Antibody variants against an HTH MarR-type domain-containing protein

The starting design is an antibody Fv that sits on a mostly helical surface of its target, an HTH MarR-type domain-containing protein.

Target sequence: MEHKKLQPIDLEVLLALNKQAYLPKTADEISKNLNIDYTYTLKIFKKLEAKGLCSQWVVNKKRERDKKDNYFKVAYLNNLGKDLCIYLKALKAAKNHKKDQL

Starting design: VH: EVQLVQSGAEVKKPGSSVKVSCKASGGNFSNYPHSWVRQAPGQGLEWMGGIFPLIDTPNYAQKFQGRVTITADESTSTAYMELSSLRSEDTAVYYCARGNDGNLSFDIWGQGTLVTVSS VL: NFMLTQPHSVSESPGKTVTISCTRSSGSITSSSVYWYQQRPGSAPTTVIYRDSNRPSGVPDRFSGSIDSSSNSASLTISGLKTEDEADYYCQSFDRSRAALVFGGGTKLTVL

The predicted pose of the binder on its target:
Amino acid sequence: MEHKKLQPIDLEVLLALNKQAYLPKTADEISKNLNIDYTYTLKIFKKLEAKGLCSQWVVNKKRERDKKDNYFKVAYLNNLGKDLCIYLKALKAAKNHKKDQL
Amino acid sequence: EVQLVQSGAEVKKPGSSVKVSCKASGGNFSNYPHSWVRQAPGQGLEWMGGIFPLIDTPNYAQKFQGRVTITADESTSTAYMELSSLRSEDTAVYYCARGNDGNLSFDIWGQGTLVTVSS
Amino acid sequence: NFMLTQPHSVSESPGKTVTISCTRSSGSITSSSVYWYQQRPGSAPTTVIYRDSNRPSGVPDRFSGSIDSSSNSASLTISGLKTEDEADYYCQSFDRSRAALVFGGGTKLTVL
Repeated sequence: MEHKKLQPIDLEVLLALNKQAYLPKTADEISKNLNIDYTYTLKIFKKLEAKGLCSQWVVNKKRERDKKDNYFKVAYLNNLGKDLCIYLKALKAAKNHKKDQL
Repeated sequence: EVQLVQSGAEVKKPGSSVKVSCKASGGNFSNYPHSWVRQAPGQGLEWMGGIFPLIDTPNYAQKFQGRVTITADESTSTAYMELSSLRSEDTAVYYCARGNDGNLSFDIWGQGTLVTVSS
Repeated sequence: NFMLTQPHSVSESPGKTVTISCTRSSGSITSSSVYWYQQRPGSAPTTVIYRDSNRPSGVPDRFSGSIDSSSNSASLTISGLKTEDEADYYCQSFDRSRAALVFGGGTKLTVL
């Protein structure tokens, strides 16, 4: 059983999936936006899904020119994943409040 | 089906500490934030802080910053609240609550733990 | 920093309707969602309204929540009052400036 908490980079992927959260995001988009390895992005999608924070699947968008398969891994936050993003934003607000008081 | 069961009542002296436990059953403990809310006798509800078990950083109410420690143990599905440097005005029922909307609200409450601070 | 102000007590007869107000002292009531909790004597609170006006499963439709921007307040309305509705009621919201949850002072509802 995995006992490790989510790492900072896992949380950055989660927050990236939450931008316009009604749209599933491809692993290509996320890896480019965060400047991280594509294969590592796929591992993070699996980790987030295993923790119940998102769903992932493969889509096929055949190329119009030659009709060859073009497979994309996508992820989409569920409601609990969106709730963690709300909590992370509240933590950032708490940090900023402390700085303003000092 | 999800239940939050808290540890039993405690009697404490001023200057000591108390640690209250909150065990979740029937749910995905790690995927829900949990908060601690207290209620002094005859008084209203007061939020103390909370934690999302998947990450290490709790969020504390400013009033309790420095005296409260909130933790979560995923392996036992248990949240903890420890309050130090107890005073008589800390006498209250302490509730744990499972958060919703990113811990901005609560949907499931524990039964409460009475902590009495007296000399 | 803001406070949520509720009347200390309200009372009404069975079958009638009461409204419990929750007035925000600074900043707009619409800047964060408002939640309502019922606490019967000797019991833990339970949620009766979330996100201003929604009822959790199991809460009767005679409970309703609303927001009035002009008075900067939220309201809990209970129609068809029953003796089992006798309880303390708390409103609650989030203060983004403090990153903290804020409860109203509570209202004791007596059903006579």

Every structure here, and every gain, loss or tie in binding, is a computed estimate rather than a measurement. H: and L: mark the antibody's heavy and light chains, each numbered sequentially; unprefixed residues are the target's.

In CDR-H2, H:F52, H:I55, H:T57 and H:N59 cover a hydrophobic patch around L84, Y87 and L91, while H:D56 and framework H:E74 form salt bridges with K5. CDR-H3 sets H:L104 against I86 and H:D101 near D83, and CDR-L3 reaches A93, A94 and H97. Each mutant is made from and compared with the incumbent, the best design so far.

1. True or false: with H:L54M + L:A99I, the antibody is predicted to bind less well than the incumbent? Result: True. H:L54 originally rests on L53, and L:A99 on A93 and A94. The mutant cannot be placed reliably on the target, so its contacts are unknown, and this pair alone cannot show which mutation is responsible.

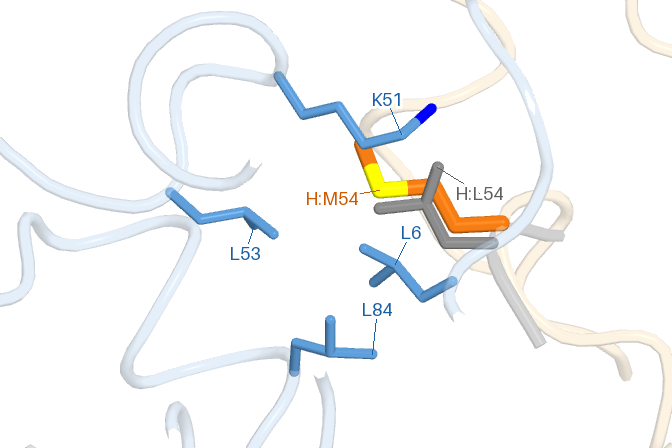
H:L54M beside L6, K51, L53 and L84, with the old side chain gray, the new one orange and target residues blue. Each close-up shows one of several predicted models, with close polar atoms joined by dashes; the text follows the consensus of the predictions, so the two can differ.

2. If H:I55T is made, would you expect a stronger or weaker binder? Result: Weaker, by prediction. Isoleucine contacts L11 and Y87, whereas threonine keeps only L11. A smaller, more polar side chain probably covers this hydrophobic patch less well. Farther away, L:S97 loses its backbone hydrogen bond to H97, and L:A99 trades A93 and A94 for A90.

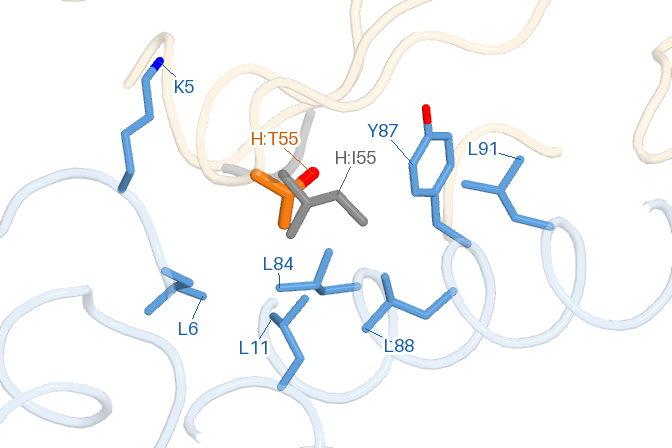
H:I55T among K5, L6, L11, L84, Y87, L88 and L91.

3. What is your best estimate: does H:F52L + L:R98F strengthen, weaken or preserve binding? Result: It roughly preserves it, as computed. H:L52 retains phenylalanine's contacts with L84 and Y87, though not the backbone hydrogen bond, and L:F98 lies against H97, which arginine only grazes. The pose shifts, adding a salt bridge from L:R51 to D83 but breaking that from H:D56 to K5. Gains and losses may cancel, and neither mutation is kept.

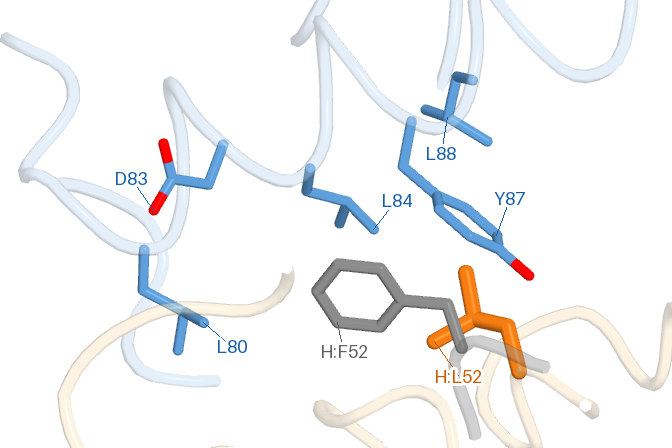
H:F52L with L80, D83, L84, Y87 and L88.

4. Does H:L54I + H:I55W leave predicted binding unchanged? Result: No, it goes down. The antibody adopts a different pose, in which H:I54 meets P8 instead of L53, and H:W55 leaves L11 and Y87 for L15, L88, L91 and K92. Tryptophan may be too bulky for the original arrangement, although its effect cannot be separated from its neighbor's.

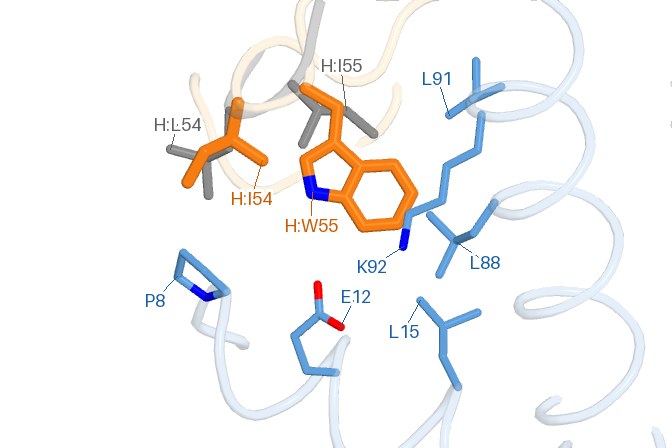
H:L54I + H:I55W with P8, E12, L15, L88, L91 and K92, the old binder laid onto the new pose.

5. Is the H:G50E + L:F94L mutant predicted to bind more tightly than the incumbent? Result: No, more weakly. Beforehand, H:G50 just brushes Y87, and L:F94 brushes A90. No trustworthy pose emerges for the mutant, so contacts cannot explain the loss. One possibility is that a charged side chain fits poorly where glycine needs almost no room.

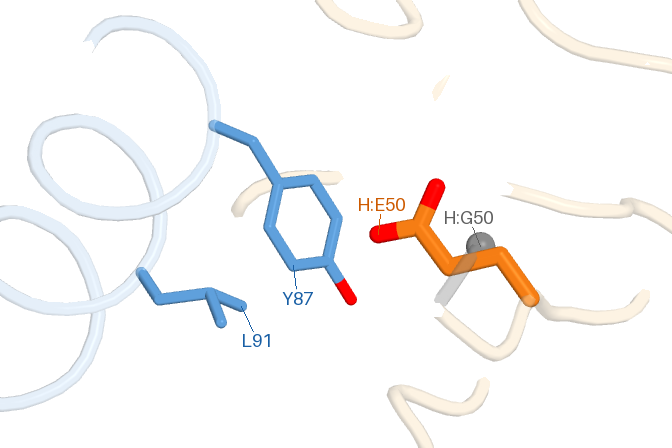
H:G50E near Y87 and L91.

6. True or false: with H:D101H + L:R98E, the antibody is predicted to bind less well than the incumbent? Result: False; it does about as well. Histidine removes the like-charge pairing of H:D101 with D83 and lightly meets L80, while L:E98 turns a faint contact with H97 into a hydrogen bond. As the pose shifts, however, H:T57 loses its hold on Y87 and L91, perhaps offsetting those gains. The starting design remains the incumbent.

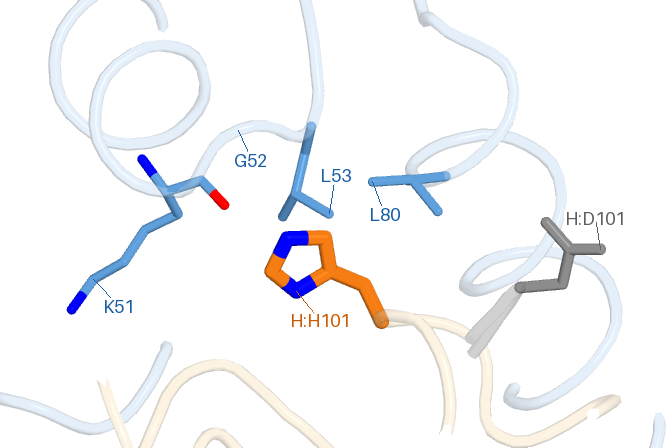
H:D101H with K51, G52, L53 and L80, the old binder laid onto the new pose.

7. If H:G102Q + L:S97T is made, would you expect a stronger or weaker binder? Result: Weaker, by prediction. H:G102 skims D83, I86 and Y87, but glutamine skims only D83. L:T97 lacks serine's backbone hydrogen bond to H97 and makes only faint contact with A93 and A94. The salt bridge from H:D56 to K5 also disappears. Either mutation could contribute.

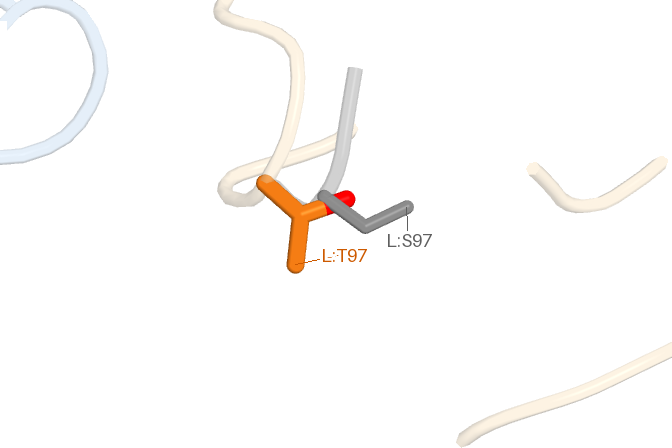
L:S97T, the old binder laid onto the new pose, with no target residue close enough to draw.

8. What is your best estimate: does H:P58Y + L:R98F strengthen, weaken or preserve binding? Result: It strengthens it, as computed, and this mutant becomes the incumbent. L:F98 again settles against H97, plausibly because an aromatic ring suits histidine's flat face. H:Y58 has no lasting target contact, whereas proline grazes Y87 and L91. In the shifted pose, H:L54 gains K5 and K51, and H:D101 no longer lies close to D83. Since L:R98F also appears in the tie of mutant 3, it cannot take sole credit.

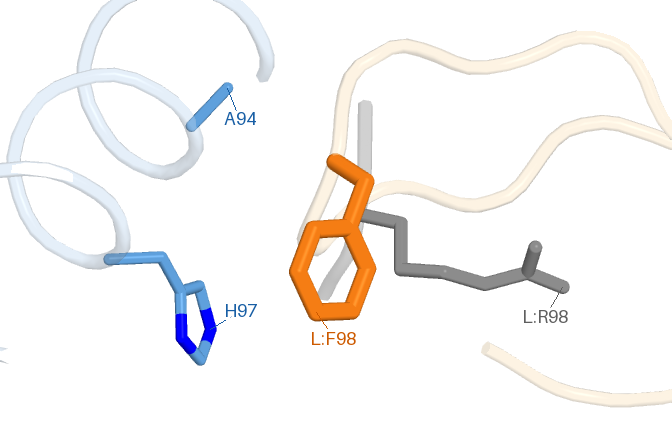
L:R98F with A94 and H97, the old binder laid onto the new pose.

9. Does L:A99I leave predicted binding unchanged? Result: No, it falls sharply. In the incumbent, L:A99 nestles against A90 and L91; with isoleucine, the antibody has no dependable placement. The larger, branched side chain probably cannot fit so close to the target helix, which could also account for mutant 1.

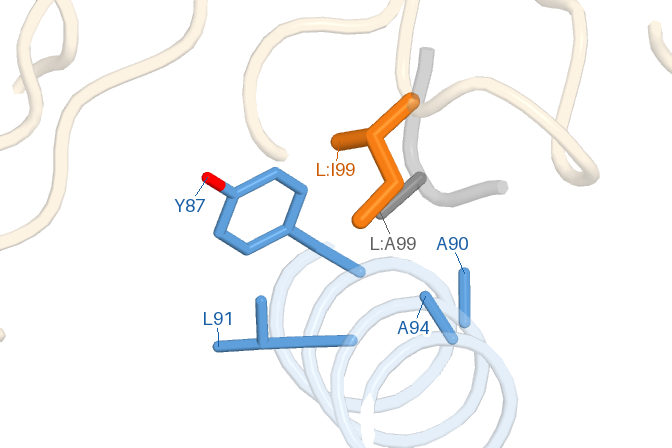
L:A99I beside Y87, A90, L91 and A94.

10. Is the H:N103R + L:R96S mutant predicted to bind more tightly than the incumbent? Result: No, more weakly. H:N103 lies against Y87 and hydrogen-bonds to it, whereas arginine only skirts K51, L53, L80 and D83. Shortening L:R96 to serine gives up I86 for marginal contact with A90 and A93. Both positions swap close contacts for loose ones, a likely source of the loss.

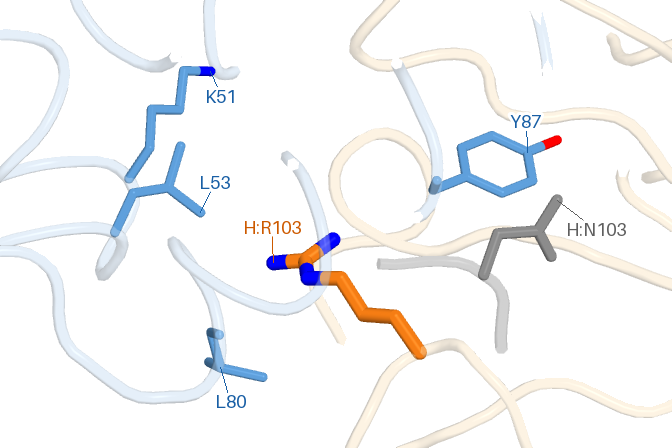
H:N103R with K51, L53, L80 and Y87.

11. True or false: with H:G102Q, the antibody is predicted to bind less well than the incumbent? Result: True, by a wide margin. Glycine sits lightly by D83, L84 and Y87, and glutamine gains no firm contact near N79, L80 and D83. The pose shifts, breaking the hydrogen bonds from H:N31 to K51 and from H:Q65 to K98. The loop may depend on glycine's small size or backbone freedom.

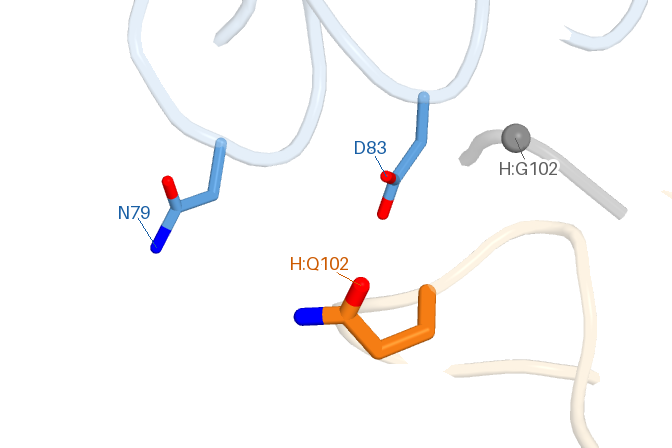
H:G102Q with N79 and D83, the old binder laid onto the new pose.

12. If H:D56Y + H:T57Y is made, would you expect a stronger or weaker binder? Result: Much weaker, by prediction. H:Y56 touches K5 but cannot form aspartate's salt bridge, and H:Y57 meets L91, as threonine already does. The antibody shifts, losing hydrogen bonds from H:Q65 to K98 and between the backbones of L:S97 and A94. Lost charge and added bulk may both matter.

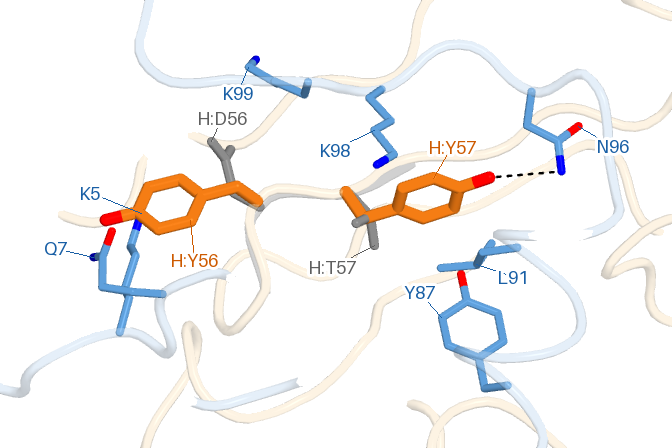
H:D56Y + H:T57Y with K5, Q7, Y87, L91, N96, K98 and K99.

13. What is your best estimate: does H:N31Q + H:Y58T strengthen, weaken or preserve binding? Result: It strengthens it, as computed, and both mutations are carried forward. H:N31 hydrogen-bonds to K51, and the longer glutamine bonds to that residue's backbone. Neither H:Y58 nor H:T58 holds a steady target contact, while H:L54 loses K5 and H:I55 loses L6. These contacts do not clearly explain the gain.

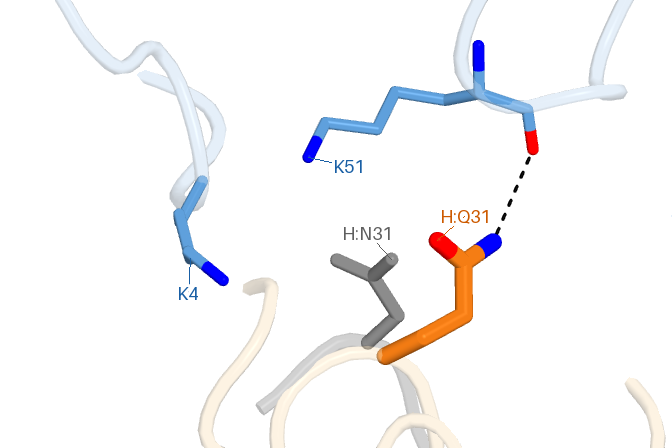
H:N31Q near K4 and K51.

14. Does H:N103P leave predicted binding unchanged? Result: No, it goes up, making this the new incumbent. Proline gives up asparagine's hydrogen bond to Y87 but stays against the ring and adds L84, while H:N59 now hydrogen-bonds to Y87. Proline's compact, nonpolar ring probably suits this patch and may steady the loop, apparently outweighing lost contacts from H:P53 to K5 and from H:D101 to L80.

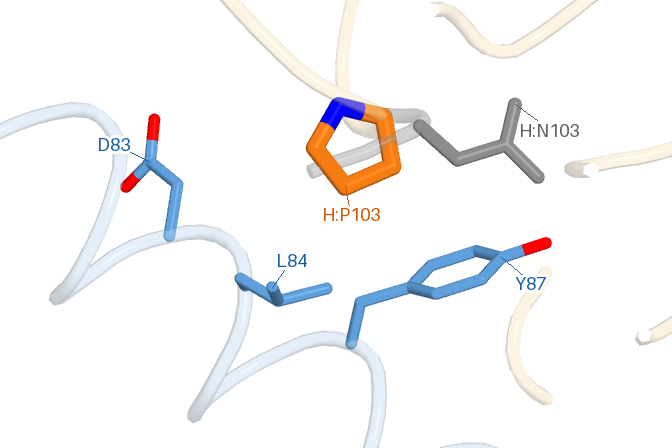
H:N103P beside D83, L84 and Y87.

15. Is the H:G102E + H:L104T mutant predicted to bind more tightly than the incumbent? Result: No, far more weakly. Where glycine merely grazes L80, glutamate brings a negative charge close to D83. H:L104 lies across D83, I86 and Y87, but threonine scarcely reaches Y87, and the hydrogen bond from H:N59 to Y87 is lost. Repulsion and poorer hydrophobic coverage are both plausible causes.

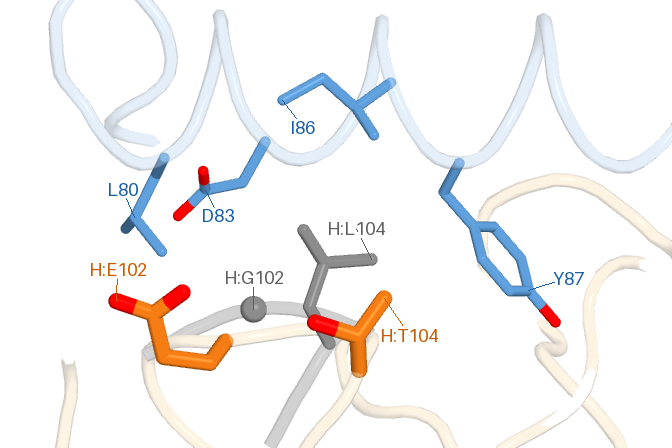
H:G102E + H:L104T with L80, D83, I86 and Y87.

The best design overall is mutant 14, which differs from the start by H:N31Q + H:P58T + H:N103P + L:R98F. It is predicted to bind far better than the start, and its interface is modelled with confidence.

Final design: VH: EVQLVQSGAEVKKPGSSVKVSCKASGGNFSQYPHSWVRQAPGQGLEWMGGIFPLIDTTNYAQKFQGRVTITADESTSTAYMELSSLRSEDTAVYYCARGNDGPLSFDIWGQGTLVTVSS VL: NFMLTQPHSVSESPGKTVTISCTRSSGSITSSSVYWYQQRPGSAPTTVIYRDSNRPSGVPDRFSGSIDSSSNSASLTISGLKTEDEADYYCQSFDRSFAALVFGGGTKLTVL

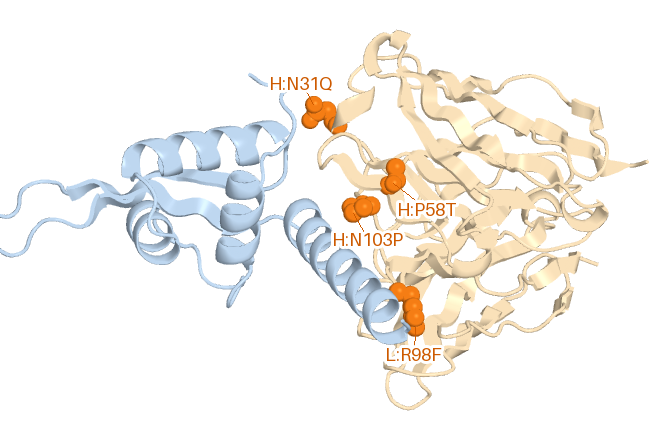
The whole final complex, with the target pale blue, the binder pale orange and side chains that differ from the start as orange spheres.

What does this target want from a binder? The predictions favor close hydrophobic coverage of the helix around Y87. H:F52, H:I55 and H:P103 share L84 and Y87, H:L104 and L:F94 cover I86 and Y87, and H:T57 and H:N59 meet L91. Single mutations support H:I55 over threonine and H:P103 over asparagine. They also strongly favor keeping H:G102 and L:A99 small.

Around this core, the favored design supplies complementary charges, H:E74 for K5 and L:R51 for D83, and hydrogen bonds from H:N59 to Y87 and from H:Q65 to K98. It also sets H:Q31 against K51 and aromatic L:F98 against H97, though the support for those choices comes only from paired mutations.

The predictions argue against enlarging H:G102 or L:A99 and against making H:I55 smaller and polar. Less certainly, since the mutations come in pairs, they disfavor large aromatics at H:I55, H:D56 and H:T57, an added negative charge beside D83, and shortening H:L104 or L:R96 where they cover I86.